The target is the archaeal arsenical resistance operon repressor ArsR: MTVIPCSYDISSERLERVRELSRGDFKDVISIFKVLSDSTRLKILRMLEGDSLCVCVFVEVLGCRYSALSYHLKLLKEVGLIDCRREGNFLIYCLTGRGREVLKRIDEIEDLM

The starting design is an 88-residue minibinder: GGEEEMQEIIEDMAEAVKDGIKKKLPDDMIEQIIVYHKFKVIKVAKEHGLSKEILEKAIEEMKETVREVAKDSIPKETLEKIIDNAFN

Computed backbone of the complex, before any changes:
Amino acid sequence: MTVIPCSYDISSERLERVRELSRGDFKDVISIFKVLSDSTRLKILRMLEGDSLCVCVFVEVLGCRYSALSYHLKLLKEVGLIDCRREGNFLIYCLTGRGREVLKRIDEIEDLM
Amino acid sequence: GGEEEMQEIIEDMAEAVKDGIKKKLPDDMIEQIIVYHKFKVIKVAKEHGLSKEILEKAIEEMKETVREVAKDSIPKETLEKIIDNAFN
Repeated sequence: MTVIPCSYDISSERLERVRELSRGDFKDVISIFKVLSDSTRLKILRMLEGDSLCVCVFVEVLGCRYSALSYHLKLLKEVGLIDCRREGNFLIYCLTGRGREVLKRIDEIEDLM
Repeated sequence: GGEEEMQEIIEDMAEAVKDGIKKKLPDDMIEQIIVYHKFKVIKVAKEHGLSKEILEKAIEEMKETVREVAKDSIPKETLEKIIDNAFN
């Protein structure tokens, strides 16, 4: 049995450190990035930065169909960026602590551009 | 007129509930679709001065429309709870 050596010289200690770095599974962060890769969902997060809102405000401002906006809200809630509470007849949405931190990081990325 | 506008809202609600079911929205979000369209119907009835009897008939039509649209997708017990929460 012959192992073909790598053409690049690397110590076994460095190689093991590189292997350790590769062992992360990234599922959670990928889920967040997939949800953030949408113009409407980013706008929803921005609107919630100022206040807690019901779906009717998103419909009025963004002009999307109600069920499409509800789906966006479902996705944002599933990854923990927003939450909701009942107020009278309505669900009211707000940013979570995670949502505020993610939005802050988005601001920082935008500042680099 | 007003009654025709209410019928259009009921049809819009039916389509939104069907789409929400297709998108696997949770029960409370399906409920909110219904609540949103209920208040649109009430607003139209008020703006056009429609009688309580006409509004009540429209509300009952909304309930029956939701039952028809969702009967094969949402269990009956859950569906009646959604309707009760939306209209009561």

The site spans a helical surface around target Y66 and a strand-and-loop region containing target R86, N89, F90 and L91. The binder's second helix lies across both, with further contacts from its first helix and the loop between them. Below, residues belong to the binder unless marked as the target's.

All structures and binding effects here are computed predictions, and none has been measured. Each design is made from, and compared with, the parent sequence, meaning the best so far.

Problem: What happens when Q32→V and I33→S are made together in helix 2?

Solution: The design ranks far worse. In the parent sequence, Q32 hydrogen-bonds to the backbone of target N89 and L91, while I33 rests against target Y66. Valine cannot make those side-chain bonds, and serine offers little nonpolar surface. Either could matter, but no reliable bound arrangement emerges.

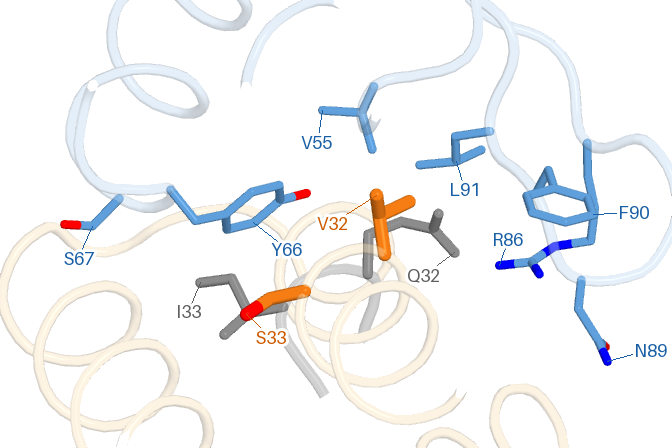
Q32→V and I33→S near target Y66, N89 and L91, with old side chains gray, new ones orange and target residues blue. Throughout, dashed lines are the polar contacts of just the one model drawn; some don't hold up in repeat predictions, and the text doesn't count them.

Problem: How does K23→M in helix 1 fare alongside Q32→W in helix 2?

Solution: A large loss is predicted. K23 originally touches target Y71 and forms a backbone hydrogen bond with target K74. Methionine removes its charge, while tryptophan replaces the slender amide of Q32 with a bulky ring. The binder's placement becomes too uncertain to describe new contacts.

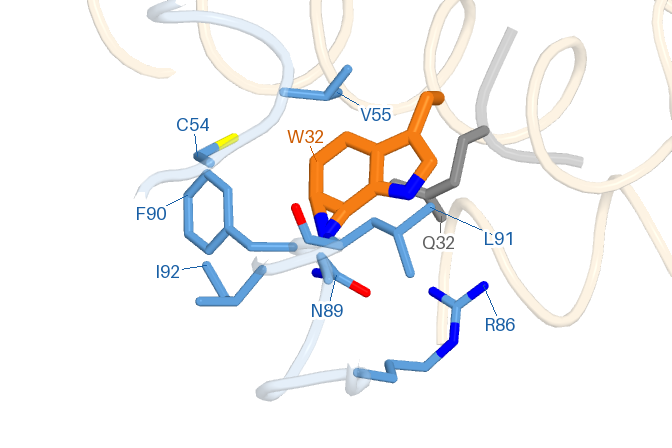
Q32→W beside target V55, N89, F90 and L91.

Problem: What does Y36→H, in helix 2, do alone?

Solution: The modelled interface improves greatly, and this becomes the parent sequence. Tyrosine lies against target C56 and Y66. Histidine keeps both contacts, adds target V59 and E60, and hydrogen-bonds to target E60 and Y66. The smaller ring probably fits more easily. Elsewhere, L25 gains target Y66 and S67, and K23 trades target Y71 and K74 for target S67.

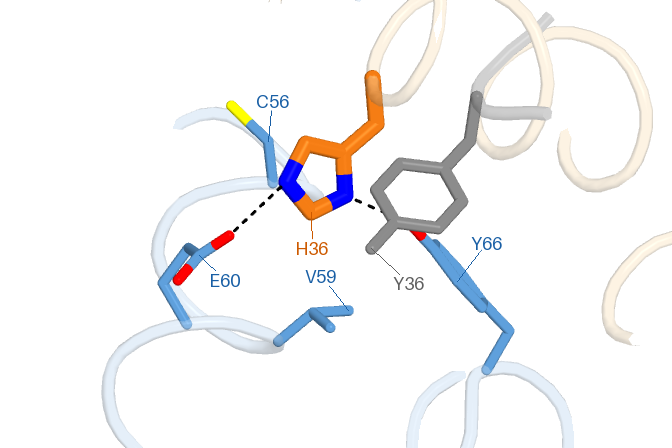
Y36→H among target C56, V59, E60 and Y66.

Problem: What follows from A16→L in helix 1 with F39→Y in helix 2?

Solution: The ranking hardly moves, so neither is kept. Position 16 still touches target Y66. Y39 retains the contact with target F90 and adds a hydrogen bond to target N89, but H36 loses target V59 and E60. These changes may offset each other.

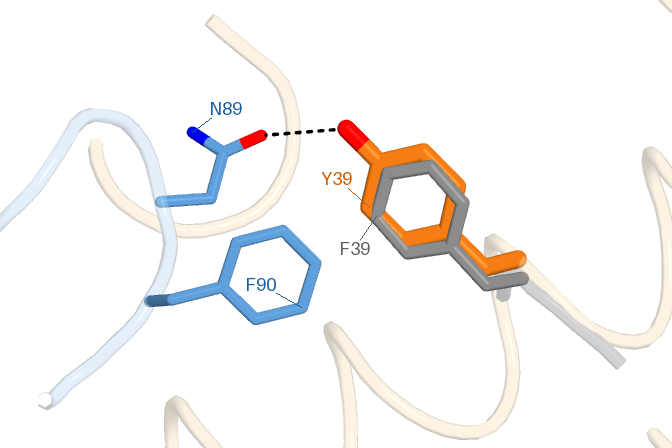
F39→Y beside target N89 and F90.

Problem: How do the helix 2 substitutions I33→V and H36→E affect the design?

Solution: They bring a large predicted loss. V33 still meets target Y66. E36 hydrogen-bonds to that tyrosine but gives up histidine's other contacts, and the salt bridge from K40 to target E60 disappears. Repulsion between the two glutamates is plausible, although valine's share is unknown.

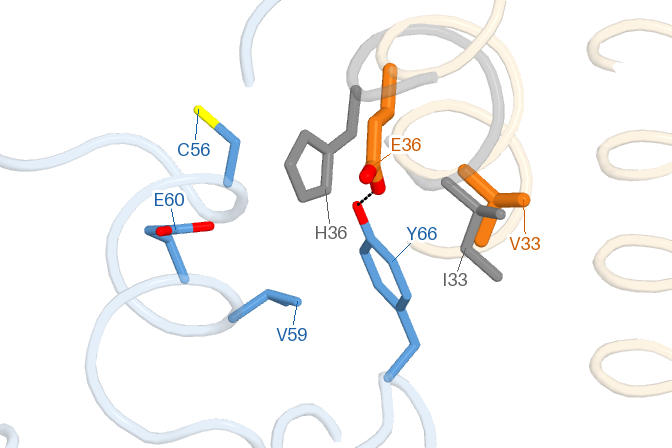
H36→E and I33→V with target C56, V59, E60 and Y66.

Problem: What if the only substitution is H36→I?

Solution: The design ranks about level, and H36 stays. Isoleucine gives up the hydrogen bonds and nestles against target V55, C56, Y66 and F90 as the binder shifts. Nonpolar packing apparently compensates, suggesting that moderate size matters more here than any particular bond.

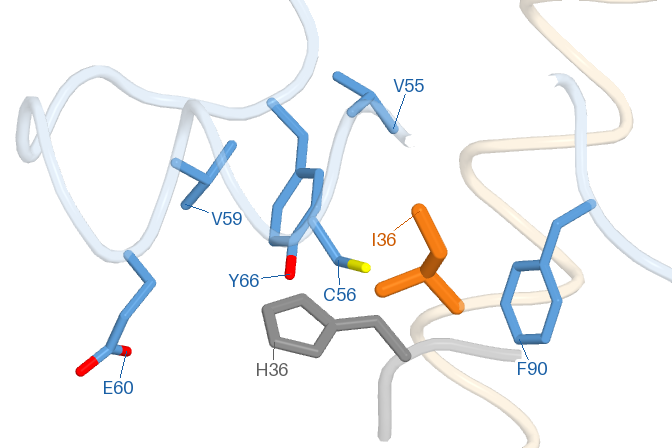
H36→I among target V55, C56, E60, Y66 and F90.

Problem: Where does H36→W, paired with N85→T in helix 4, leave the design?

Solution: It ranks far below the parent sequence. Tryptophan touches only target C56 and Y66, as the original tyrosine does, and K40 loses its salt bridge to target E60. Position 85 also loses a backbone hydrogen bond with target N89. Excess bulk at 36 would fit, but the two effects are not separated.

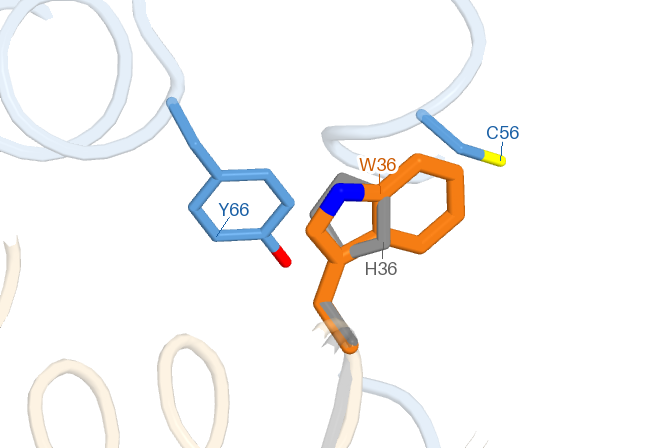
H36→W near target C56 and Y66, with the old binder overlaid on the new pose.

Problem: What does the charge reversal K24→E do in the loop?

Solution: The prediction is essentially unchanged, and K24 remains. Neither side chain has a lasting contact with the target, which probably explains the tolerance.

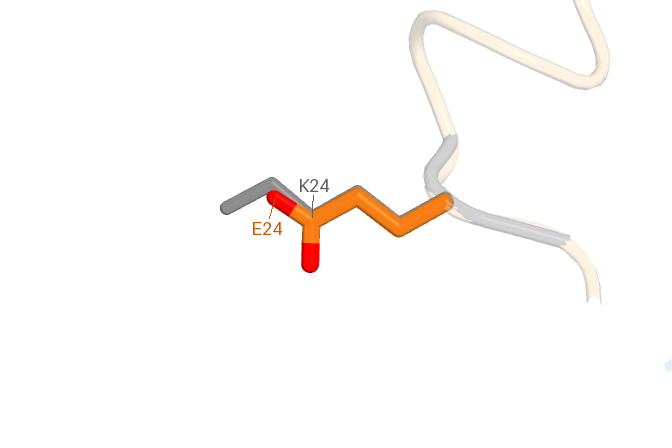
K24→E, with no target residue near enough to show.

Problem: How does L25→F in the loop combine with F39→H in helix 2?

Solution: The modelled interface deteriorates sharply. In the parent sequence, L25 sits against target Y66 and S67, and F39 against target F90. A ring might crowd the first spot, and a more polar ring might suit the second poorly, but there is no dependable complex to inspect.

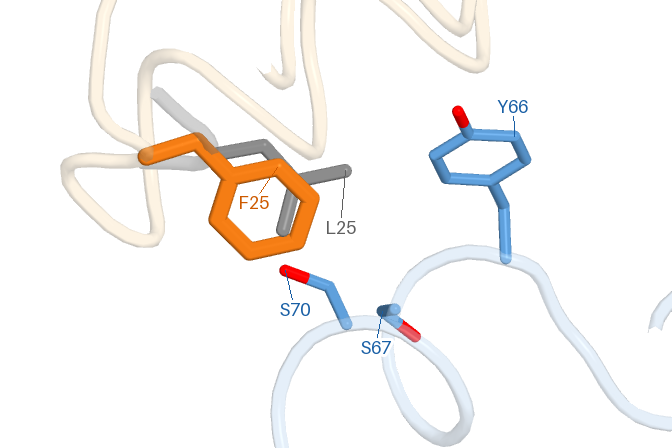
L25→F near target Y66, S67 and S70.

Problem: What comes of K23→Q in helix 1 with I33→K in helix 2?

Solution: This pair ranks much worse. K23 normally contacts target S67, and I33 target Y66, whereas the new residues cannot be placed with confidence. Putting lysine's charge into a nonpolar contact is a possible cause, though it is not tested alone.

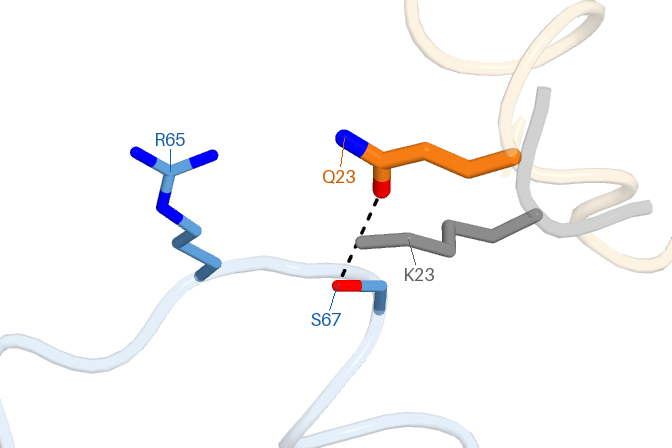
K23→Q beside target R65 and S67.

Problem: How does the design respond to P26→Y in the loop?

Solution: A loss is predicted. Proline only grazes target S70, and tyrosine finds no stable partner, so the contacts explain little. Proline's rigidity may help shape the loop.

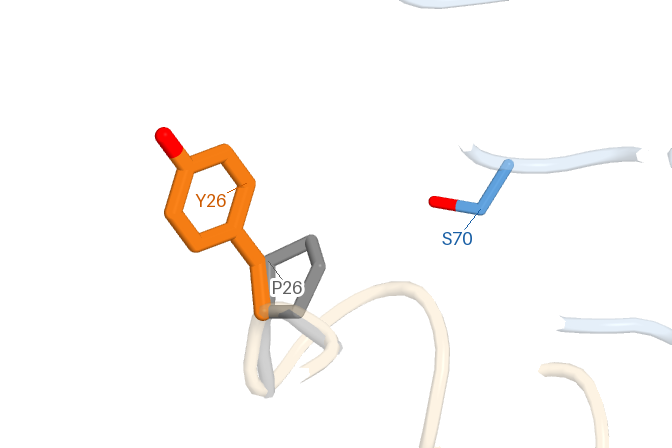
P26→Y near target S70.

Problem: What is the effect of L25→H, next door in the loop?

Solution: The predicted loss is large. Leucine's packing against target Y66 and S67 gives way to a complex with no well-defined arrangement. This single substitution suggests a need for a nonpolar, aliphatic side chain, consistent with the design containing F25.

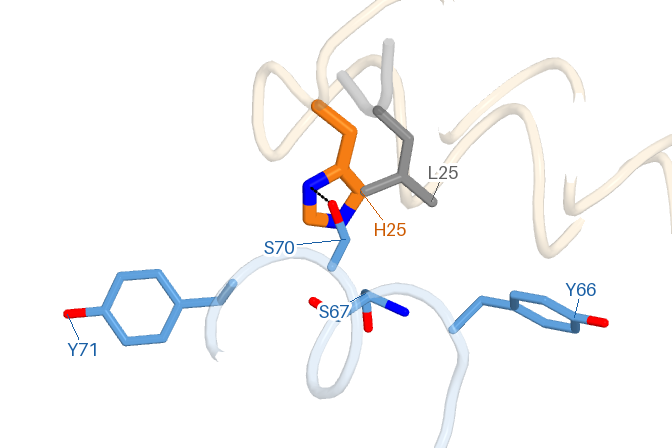
L25→H with target Y66, S67, S70 and Y71.

Problem: What do K23→R in helix 1 and V35→K in helix 2 do together?

Solution: The design falls far in the ranking. Beforehand, K23 touches target S67 and V35 lies against target N89 and F90; afterwards, the binder's position is unresolved. Arginine preserves the charge at 23, so the long, charged replacement for valine is the likelier, though unproven, cause.

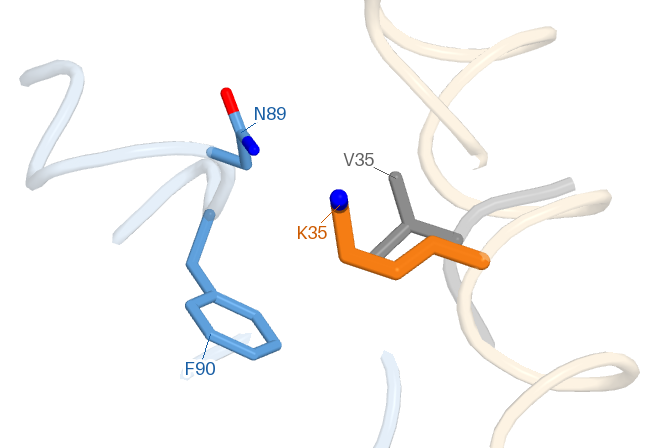
V35→K beside target N89 and F90.

Problem: How does N85→E in helix 4 fare?

Solution: It ranks about the same and is not adopted. The hydrogen bond with target N89 persists, presumably because it uses the binder's backbone. L25 also picks up target S70, without evident benefit.

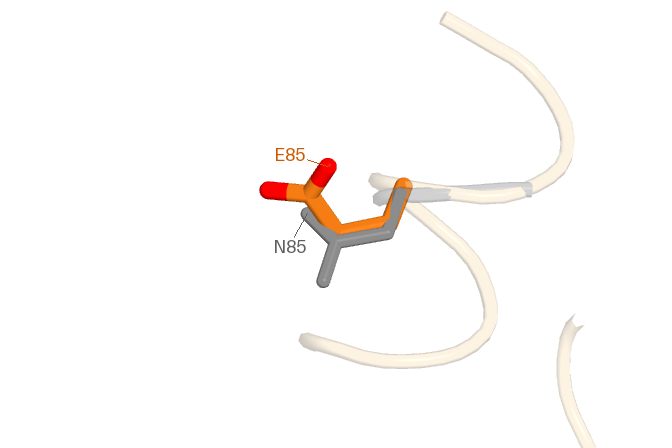
N85→E, with no target residue close enough to draw.

Problem: What about N85→L at the same position?

Solution: Again there is no appreciable predicted change, and N85 stays. Leucine keeps the backbone bond with target N89, so amide, acidic and nonpolar side chains all appear acceptable here.

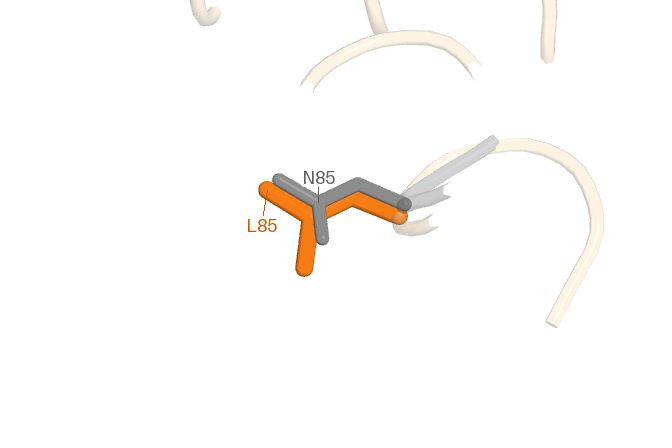
N85→L, with no target residue within drawing range.

Problem: What happens when H37→W in helix 2 accompanies N85→L?

Solution: The modelled interface deteriorates markedly. H37 leans on target Y66, but tryptophan holds no steady contact. Neighbouring H36 loses its packing with target C56 and V59 and its hydrogen bond to target E60. L85 keeps its backbone bond and adds a contact with target R86. Since N85→L alone is neutral, W37 is implicated, perhaps through its bulk.

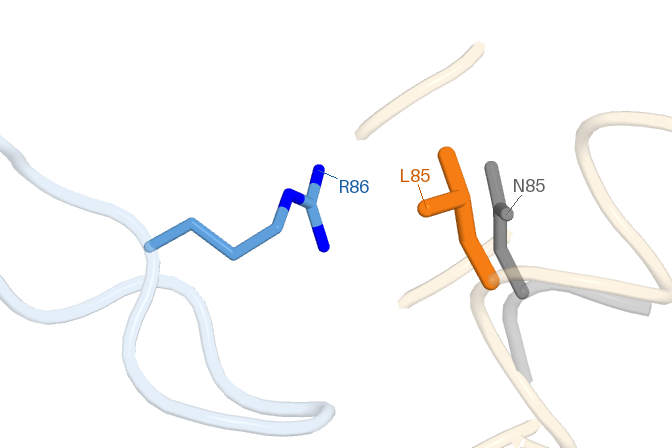
N85→L beside target R86.

Problem: What results from A16→N and D19→E, both in helix 1?

Solution: There is a predicted gain, and both join H36 in the parent sequence. Position 16 still touches target Y66, and position 19 still forms a salt bridge with target R65, so the contacts do not explain it. Longer side chains may reach these partners more comfortably, but neither can be credited alone.

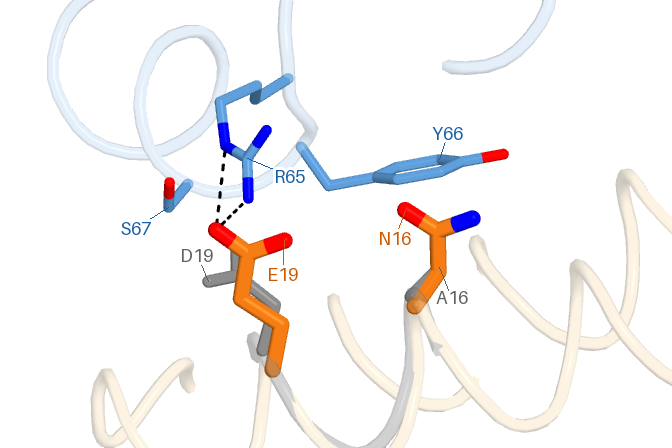
D19→E and A16→N with target R65, Y66 and S67.

Problem: How do Q32→I and F39→L in helix 2 change this parent sequence?

Solution: The design ranks far worse. Like glutamine, I32 contacts target V55, F90 and L91, but it lacks the hydrogen bonds to the backbone of target N89 and L91. L39 still meets target F90, while D28 loses target L91. Packing seems unable to replace those bonds, although removing the ring at 39 may contribute.

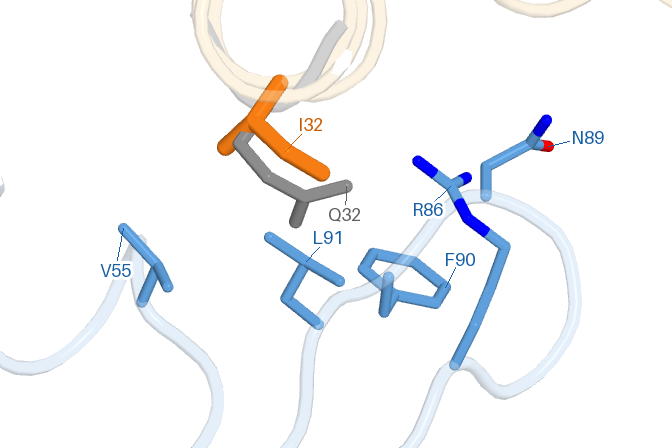
Q32→I among target V55, N89, F90 and L91.

Problem: And what of Q32→V with F39→H at the same positions?

Solution: Another large loss is predicted. V32 touches target V55 and L91 but loses target F90 and glutamine's hydrogen bonds, while H39 stays against target F90. Elsewhere, L25, V35 and K38 lose contacts with target Y66, F90 and N89, respectively. New contacts from H36 to target Y66 and from A86 to target N89 apparently do not compensate.

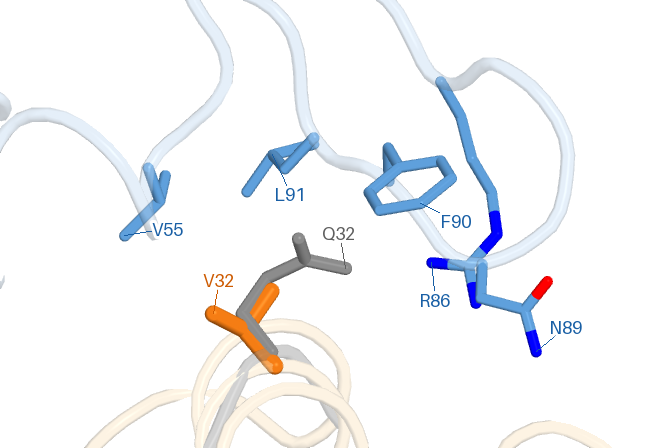
Q32→V near target V55, N89, F90 and L91.

The best design overall carries A16→N, D19→E and Y36→H. It ranks far better than the start, and its interface is confidently predicted.

Its sequence is: GGEEEMQEIIEDMAENVKEGIKKKLPDDMIEQIIVHHKFKVIKVAKEHGLSKEILEKAIEEMKETVREVAKDSIPKETLEKIIDNAFN

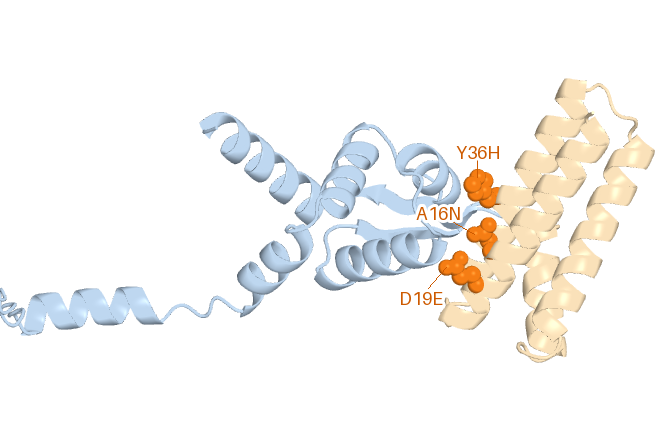
The final complex, with the target pale blue, the binder pale orange, and the side chains from A16→N, D19→E and Y36→H as orange spheres.

Against this target, the predictions favor a helix that engages both halves of the site. At position 36 they favor moderate size: histidine, bonding to target E60 and Y66, or isoleucine, packing in a shifted pose. At 32 they favor glutamine, whose amide reaches the backbone of target N89 and L91. Every design replacing it ranks far worse, although each carries a second substitution.

Around these positions, the preferred design places nonpolar L25 and I33, together with H37, against target Y66, and V35 and F39 against target F90. N16 and E19 are favored as a pair. Acidic E19 and E31 meet target R65 and R86, and K38 hydrogen-bonds to target N89. Positions 24 and 85 tolerate the single substitutions tried.

The predictions argue against large rings at 36 or 37, histidine at 25 and tyrosine in place of P26. With less certainty, because the evidence comes from paired substitutions, they also disfavor glutamate at 36 and lysine at the nonpolar positions 33 and 35.